# Sequence changes in a minibinder against a PadR family regulator

The target was a bacterial PadR family transcriptional regulator.

Target sequence: MKEQNELKKGSTQTLILAVLSDSPSHGYAIAREIERRSASALKMGEGALYPALRALETDGFISSAWEVQISGPARKVYTLTGKGHGELARQRSAWQKFSDAVNSVIGGAPHGQPT

Starting binder sequence: MLSEKVLISLVKRAKSLSEKELEQLVLQFDEEEVKQVIEFGLKNKNFDKRFLKVLKKQYKKYRSQ

Computed backbone of the complex, before any changes:
């Protein structure tokens, strides 16, 4: 499903930040959690995941460290930084405003209760 | 910079991985980490040739961008 696997760069970053806001995670776990939370509607290929993680780290929104495991090769674990928490909050707000605007035009139910 | 402990883990465990798993592992590395693992592995007589091939492929991707 080519269209399902082609997430826009900004959307990919927001999803990663949201997962990491709950706990540090390695890359596979991040991808699985995005899929789980979206009921398999969003699937992130590893070819898109790791470039996004590197970009987020370059921008200071996440940090990483390698962990040696008892079983299997060492793996890279990612953690949301303080700057990353702020960026996630900004992106959540921007998405909410955009979603509300779209719903107002197309007639979809608002996310919250009507006010 | 990868620590020696991490480098040993990566090189030692490569033999237990399928080619698909090796490709997935290497996607985690940034350019400097790929270079480090290649240099460390070439000094190790048990360095998995499949792992070296995948590492070189990833390194070329970084150098072409």

All structures and outcomes described here were predicted by computation, and none was measured.

Step 1. The change K5E reversed the charge of binder Lys5, which lay in helix 1 against target Val68. Predicted affinity for the target was maintained. Glu5 only grazed the valine, suggesting that this contact contributed little. The starting sequence remained the working design.

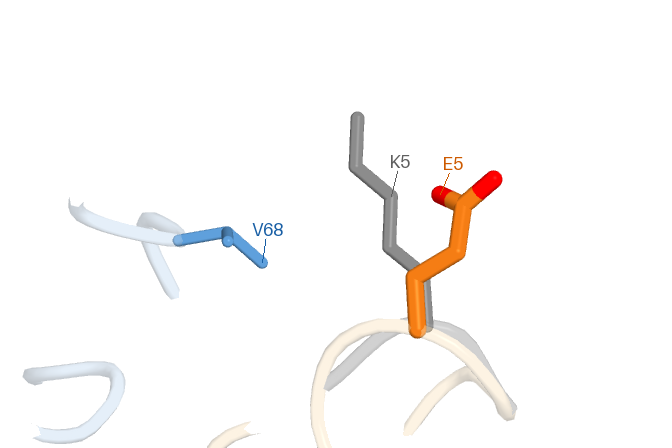
K5E beside target Val68, with the old side chain in gray, the new one in orange and target residues in blue. Here and below, any dashes link polar atoms that lie close in one sampled model; a bond that most other predictions lack is treated as absent in the text.

Step 2. Binder Tyr62, in helix 4, hydrogen-bonded to target Arg54. Introducing Y62H left predicted affinity about the same. The shorter histidine hardly reached Arg54, so the bond appeared dispensable. The working design kept Tyr62.

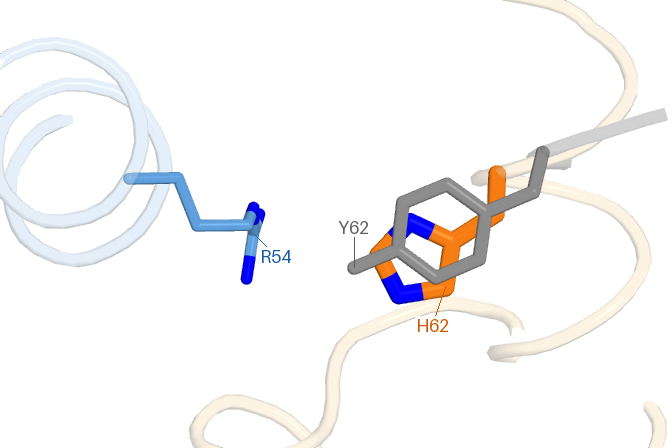
Y62H and target Arg54.

Step 3. Through E33A, helix 3 lost a glutamate that rested against target Trp66, hydrogen-bonded to it and formed a salt bridge with target Lys76. Modelled affinity fell. Alanine made no lasting contact, and binder Tyr62 also lost its bond to Arg54. New backbone bonds from binder Arg13 evidently did not compensate. The carboxylate's pairing with the tryptophan and lysine probably mattered, and Glu33 stayed.

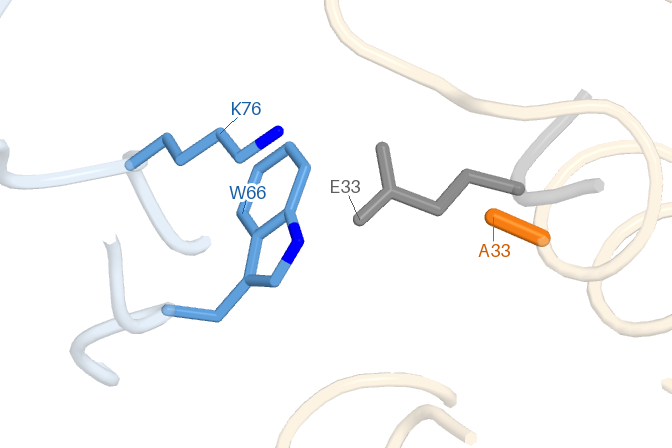
E33A with target Trp66 and Lys76.

Step 4. L27D and Q28M altered neighbors in helix 2. Binder Leu27 had touched target Glu46 and Tyr50, while Gln28 had touched Tyr50 and bonded to the backbone of target Lys76. Predicted affinity worsened, and the pair was dropped. Asp27 no longer met Glu46, and Met28 reached Trp66 but could bond to Lys76 only through its own backbone. An acid placed near Glu46 or the missing glutamine amide could have been responsible.

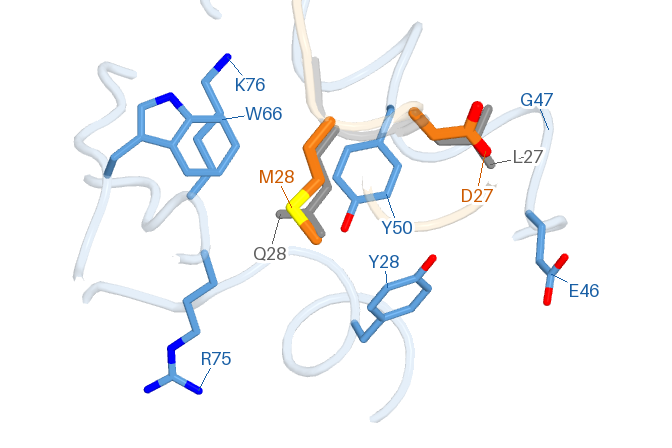
L27D and Q28M with target residues including Glu46, Tyr50, Trp66 and Lys76.

Step 5. Binder Leu25 lay against target Pro73, and Leu27, besides touching Glu46 and Tyr50, bonded through its backbone to Arg54. Introducing L25V and L27F together decreased predicted affinity. Both new side chains kept their partners, but the Arg54 bond vanished, as did one from binder Ser9 to target Ala74. The altered shapes may have shifted how the binder sat, though neither change could be blamed alone. Both leucines were retained.

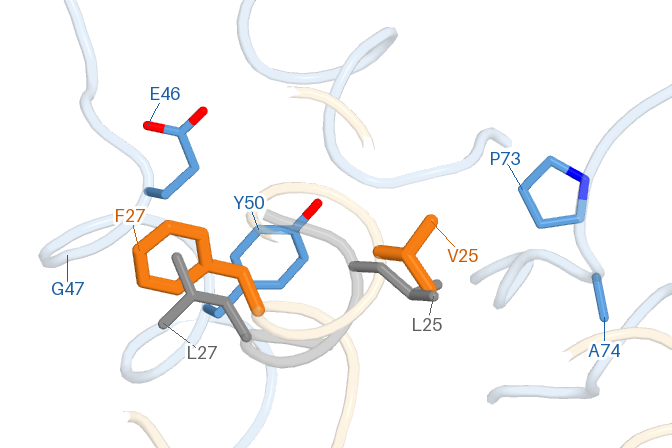
L25V and L27F with target residues including Glu46, Tyr50 and Pro73.

Step 6. S9A removed the hydroxyl from binder Ser9, a helix 1 residue that touched target Val68 and hydrogen-bonded to the backbone of Ala74. Computed affinity fell, and the change was discarded. Ala9 still met Val68, but a methyl group cannot hydrogen-bond. It probably offered too little extra surface to make up for that loss.

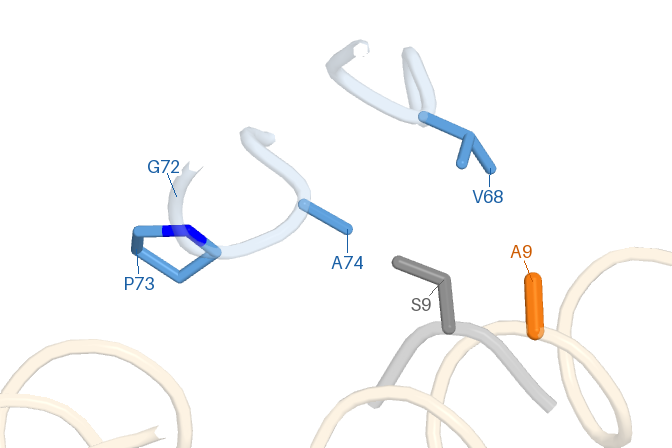
S9A beside target Val68, Gly72, Pro73 and Ala74.

Step 7. Q24E put an acid in place of binder Gln24, which leaned on target Glu46 from helix 2 and hydrogen-bonded to it. Predicted affinity was maintained. Glu24 sat near the like charge of Glu46, and binder Gln28 lost its bond to the Lys76 backbone. However, Glu24 bonded to Tyr50, and binder Leu25 reached Trp66. Gains and losses may have cancelled, and the working design stood.

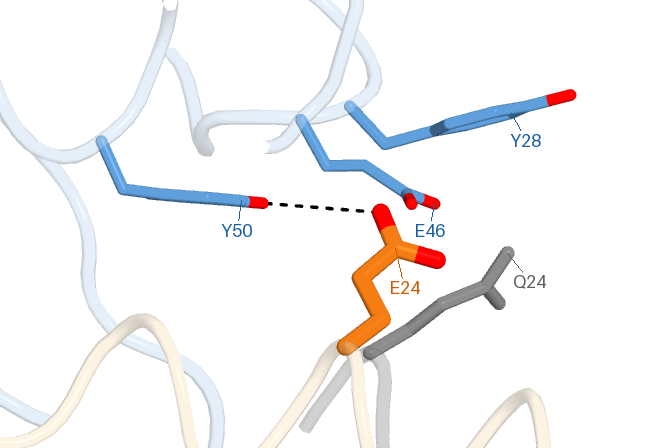
Q24E with target Tyr28, Glu46 and Tyr50.

Step 8. Binder Leu2, near the N-terminus, and Glu33 both contacted target Trp66, with Glu33 also pairing with Lys76. Introducing L2K and E33H sharply decreased predicted affinity, and neither was kept. The binder could no longer be placed reliably, so there were no new contacts to interpret. Losing the glutamate was a plausible cause given step 3, but the share due to Lys2 was unknown.

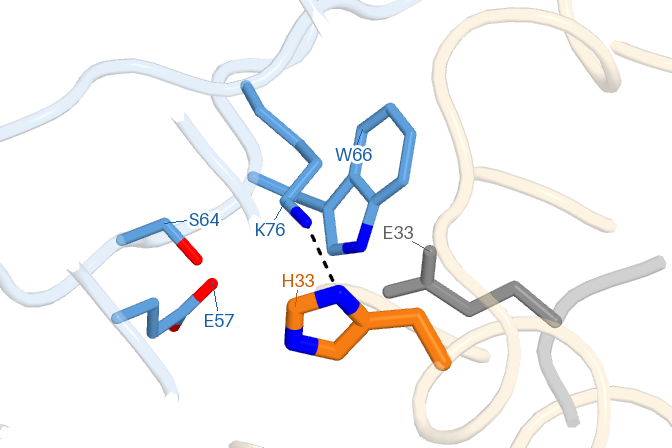
E33H with target Glu57, Ser64, Trp66 and Lys76.

Step 9. With Q28R, a longer, positive side chain replaced the binder glutamine that touched target Tyr50 and bonded to the Lys76 backbone. Modelled affinity fell steeply. Arg28 bonded to Tyr50 instead, while binder Gln24 lost its bond to Glu46 and Leu25 left Pro73. Since the Lys76 bond had disappeared harmlessly in step 7, the likelier problem was arginine's bulk, or its charge near target Arg75 and Lys76. Gln28 stayed.

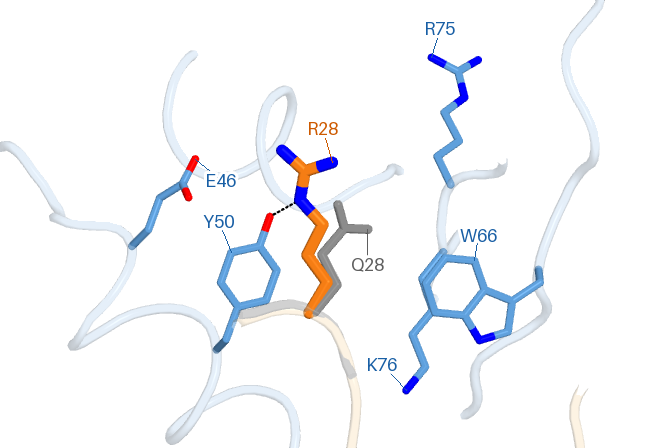
Q28R with target Glu46, Tyr50, Trp66, Arg75 and Lys76.

Step 10. R13K exchanged one basic residue for another in helix 1, where binder Arg13 bonded to the backbone of target Ile70 and lay along Gly72 and Pro73. Predicted affinity was maintained. Lysine reproduced these contacts, suggesting that a long side chain with a hydrogen-bond donor at its tip sufficed. The working design kept arginine.

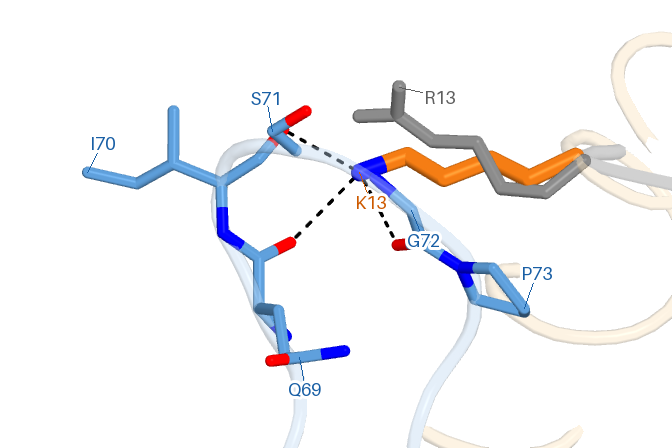
R13K beside the target loop from Gln69 to Pro73.

Step 11. Binder Val6, in helix 1, rested on target Trp66. Introducing V6E decreased predicted affinity, so it was set aside. Glu6 still touched the ring, but binder Ser9 and Leu10 lost their hold on Ala74, and Arg13 left Gly72. Despite new backbone bonds elsewhere, a charge at this nonpolar contact seemed to disturb the fit of helix 1 along the target loop.

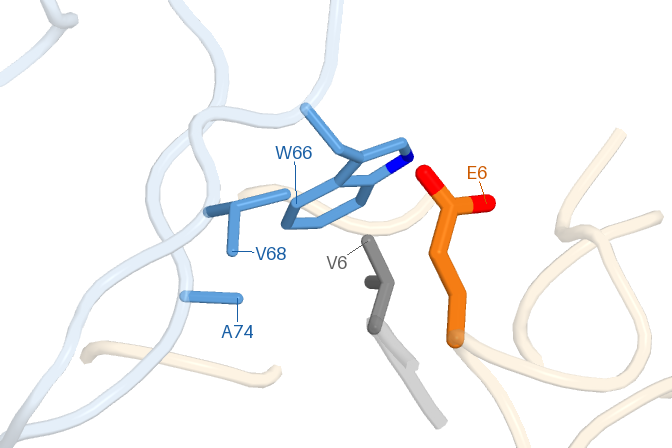
V6E with target Trp66, Val68 and Ala74.

Step 12. S9I and Q24K replaced the binder serine that met target Val68 and Ala74 and the glutamine that bonded to Glu46. Computed affinity held steady, and the pair was not adopted. Ile9 touched Val68 and Lys24 touched Glu46, both without hydrogen bonds. Binder Leu10 and Arg13 lost packing against the loop, while Arg13 bonded to the Gln69 backbone and Leu25 reached Trp66. Isoleucine's larger surface or the lysine may have offset the missing Ala74 bond.

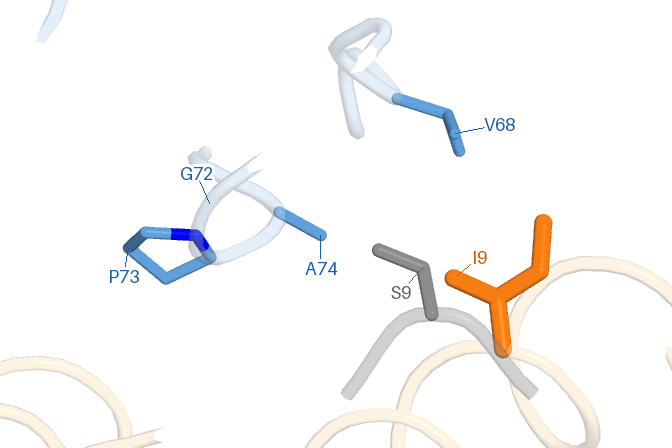
S9I beside target Val68, Gly72, Pro73 and Ala74.

Step 13. L27F was paired with E33I, altering the binder leucine beside target Glu46 and Tyr50 and the glutamate that engaged Trp66 and Lys76. Predicted affinity worsened greatly, and both changes were rejected. No dependable binding arrangement emerged. Isoleucine cannot form a salt bridge, and Phe27 had already appeared in an unfavorable pair, so either or both may have contributed.

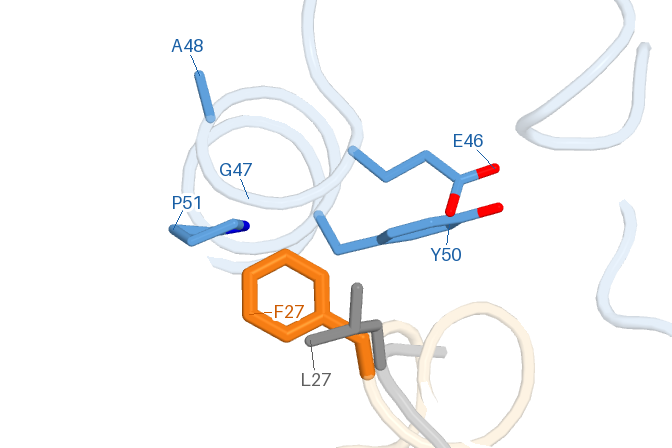
L27F laid onto the working design's pose, with target residues including Glu46, Tyr50 and Pro51.

Step 14. Binder Asp30, in the loop between helices 2 and 3, only brushed target Arg54 and Lys76. Introducing D30P greatly decreased predicted affinity and left the binder's position uncertain. Such faint contacts did not explain so large a loss. Proline may have distorted the turn leading to Glu33, or the negative charge may have mattered near those basic residues. Asp30 was retained.

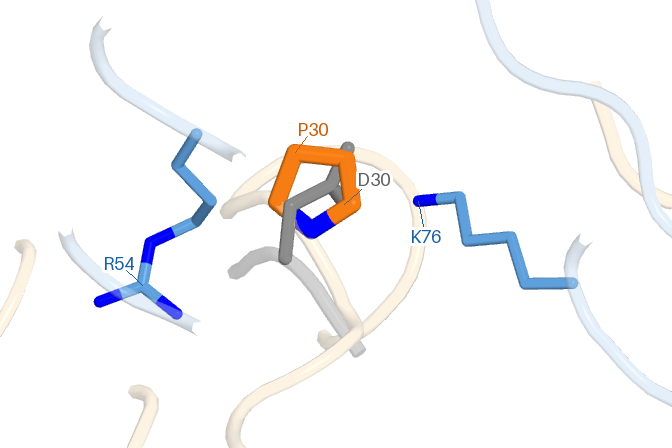
D30P with target Arg54 and Lys76.

Step 15. Through S9N, an amide replaced the hydroxyl of binder Ser9, which touched target Val68 and bonded to the Ala74 backbone. Modelled affinity rose, and this variant became the working design. Asn9 made the same contacts, so they did not explain the gain by themselves. Asparagine may have filled the space better or bonded with better geometry, whereas alanine had offered neither size nor a polar group.

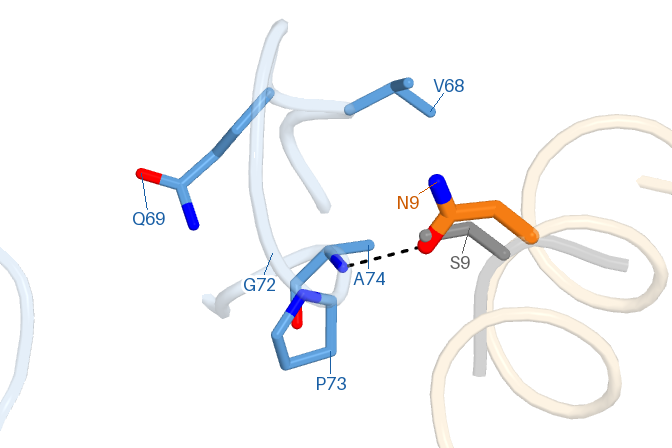
S9N with target Val68, Gln69, Gly72, Pro73 and Ala74.

Step 16. Q24K and F29M were made in the Asn9 design, where binder Gln24 touched target Glu46 without a hydrogen bond and Phe29, just after helix 2, lay against Trp66. Predicted affinity improved, and both were carried forward. Lys24 and Met29 kept those partners, and binder Leu25 also reached Trp66. Lysine may have complemented the charge of Glu46, although no salt bridge appeared, and flexible methionine may have fitted the tryptophan better. Neither was tested alone, so the credit belonged to the pair.

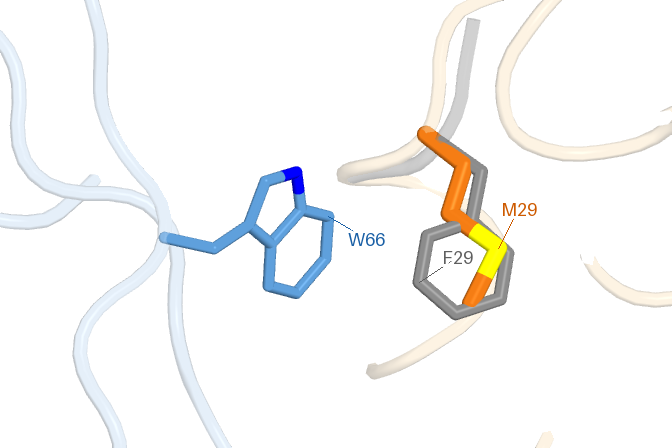
F29M against target Trp66.

The best design overall carried S9N, Q24K and F29M. Its interface was modelled with confidence, and its predicted affinity was far better than that of the starting binder.

Final binder sequence: MLSEKVLINLVKRAKSLSEKELEKLVLQMDEEEVKQVIEFGLKNKNFDKRFLKVLKKQYKKYRSQ

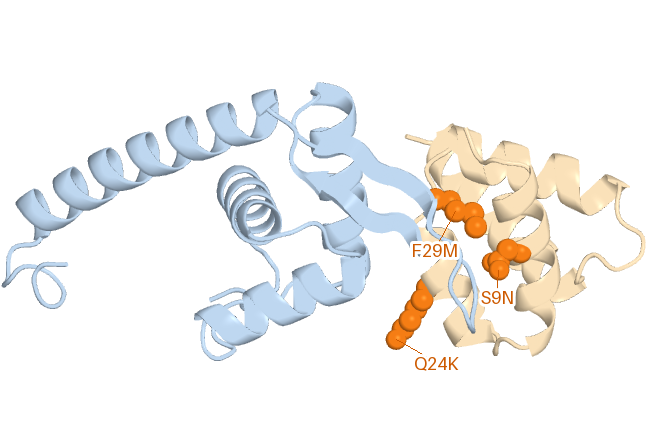
The final complex, with the target in pale blue, the binder in pale orange and side chains that differ from the start as orange spheres.

Taken together, the predictions favored a binder that surrounded target Trp66 with nonpolar side chains, here Leu2, Val6, Leu25 and Met29, while Glu33 bonded to that ring and paired with target Lys76. Along the target loop from Val68 to Ala74, they favored donors that could reach the backbone: asparagine at binder position 9 and arginine or lysine at 13. Beside target Glu46 and Tyr50, the preferred binder residues were Leu27 and Gln28, with Lys24 favored in combination with Met29. Binder positions 5 and 62 tolerated the substitutions tried.

The predictions argued against removing Glu33, and against glutamate at binder position 6, alanine at 9, arginine at 28 and proline at 30. Aspartate and phenylalanine at 27 also fared poorly, though each was only tried alongside another change.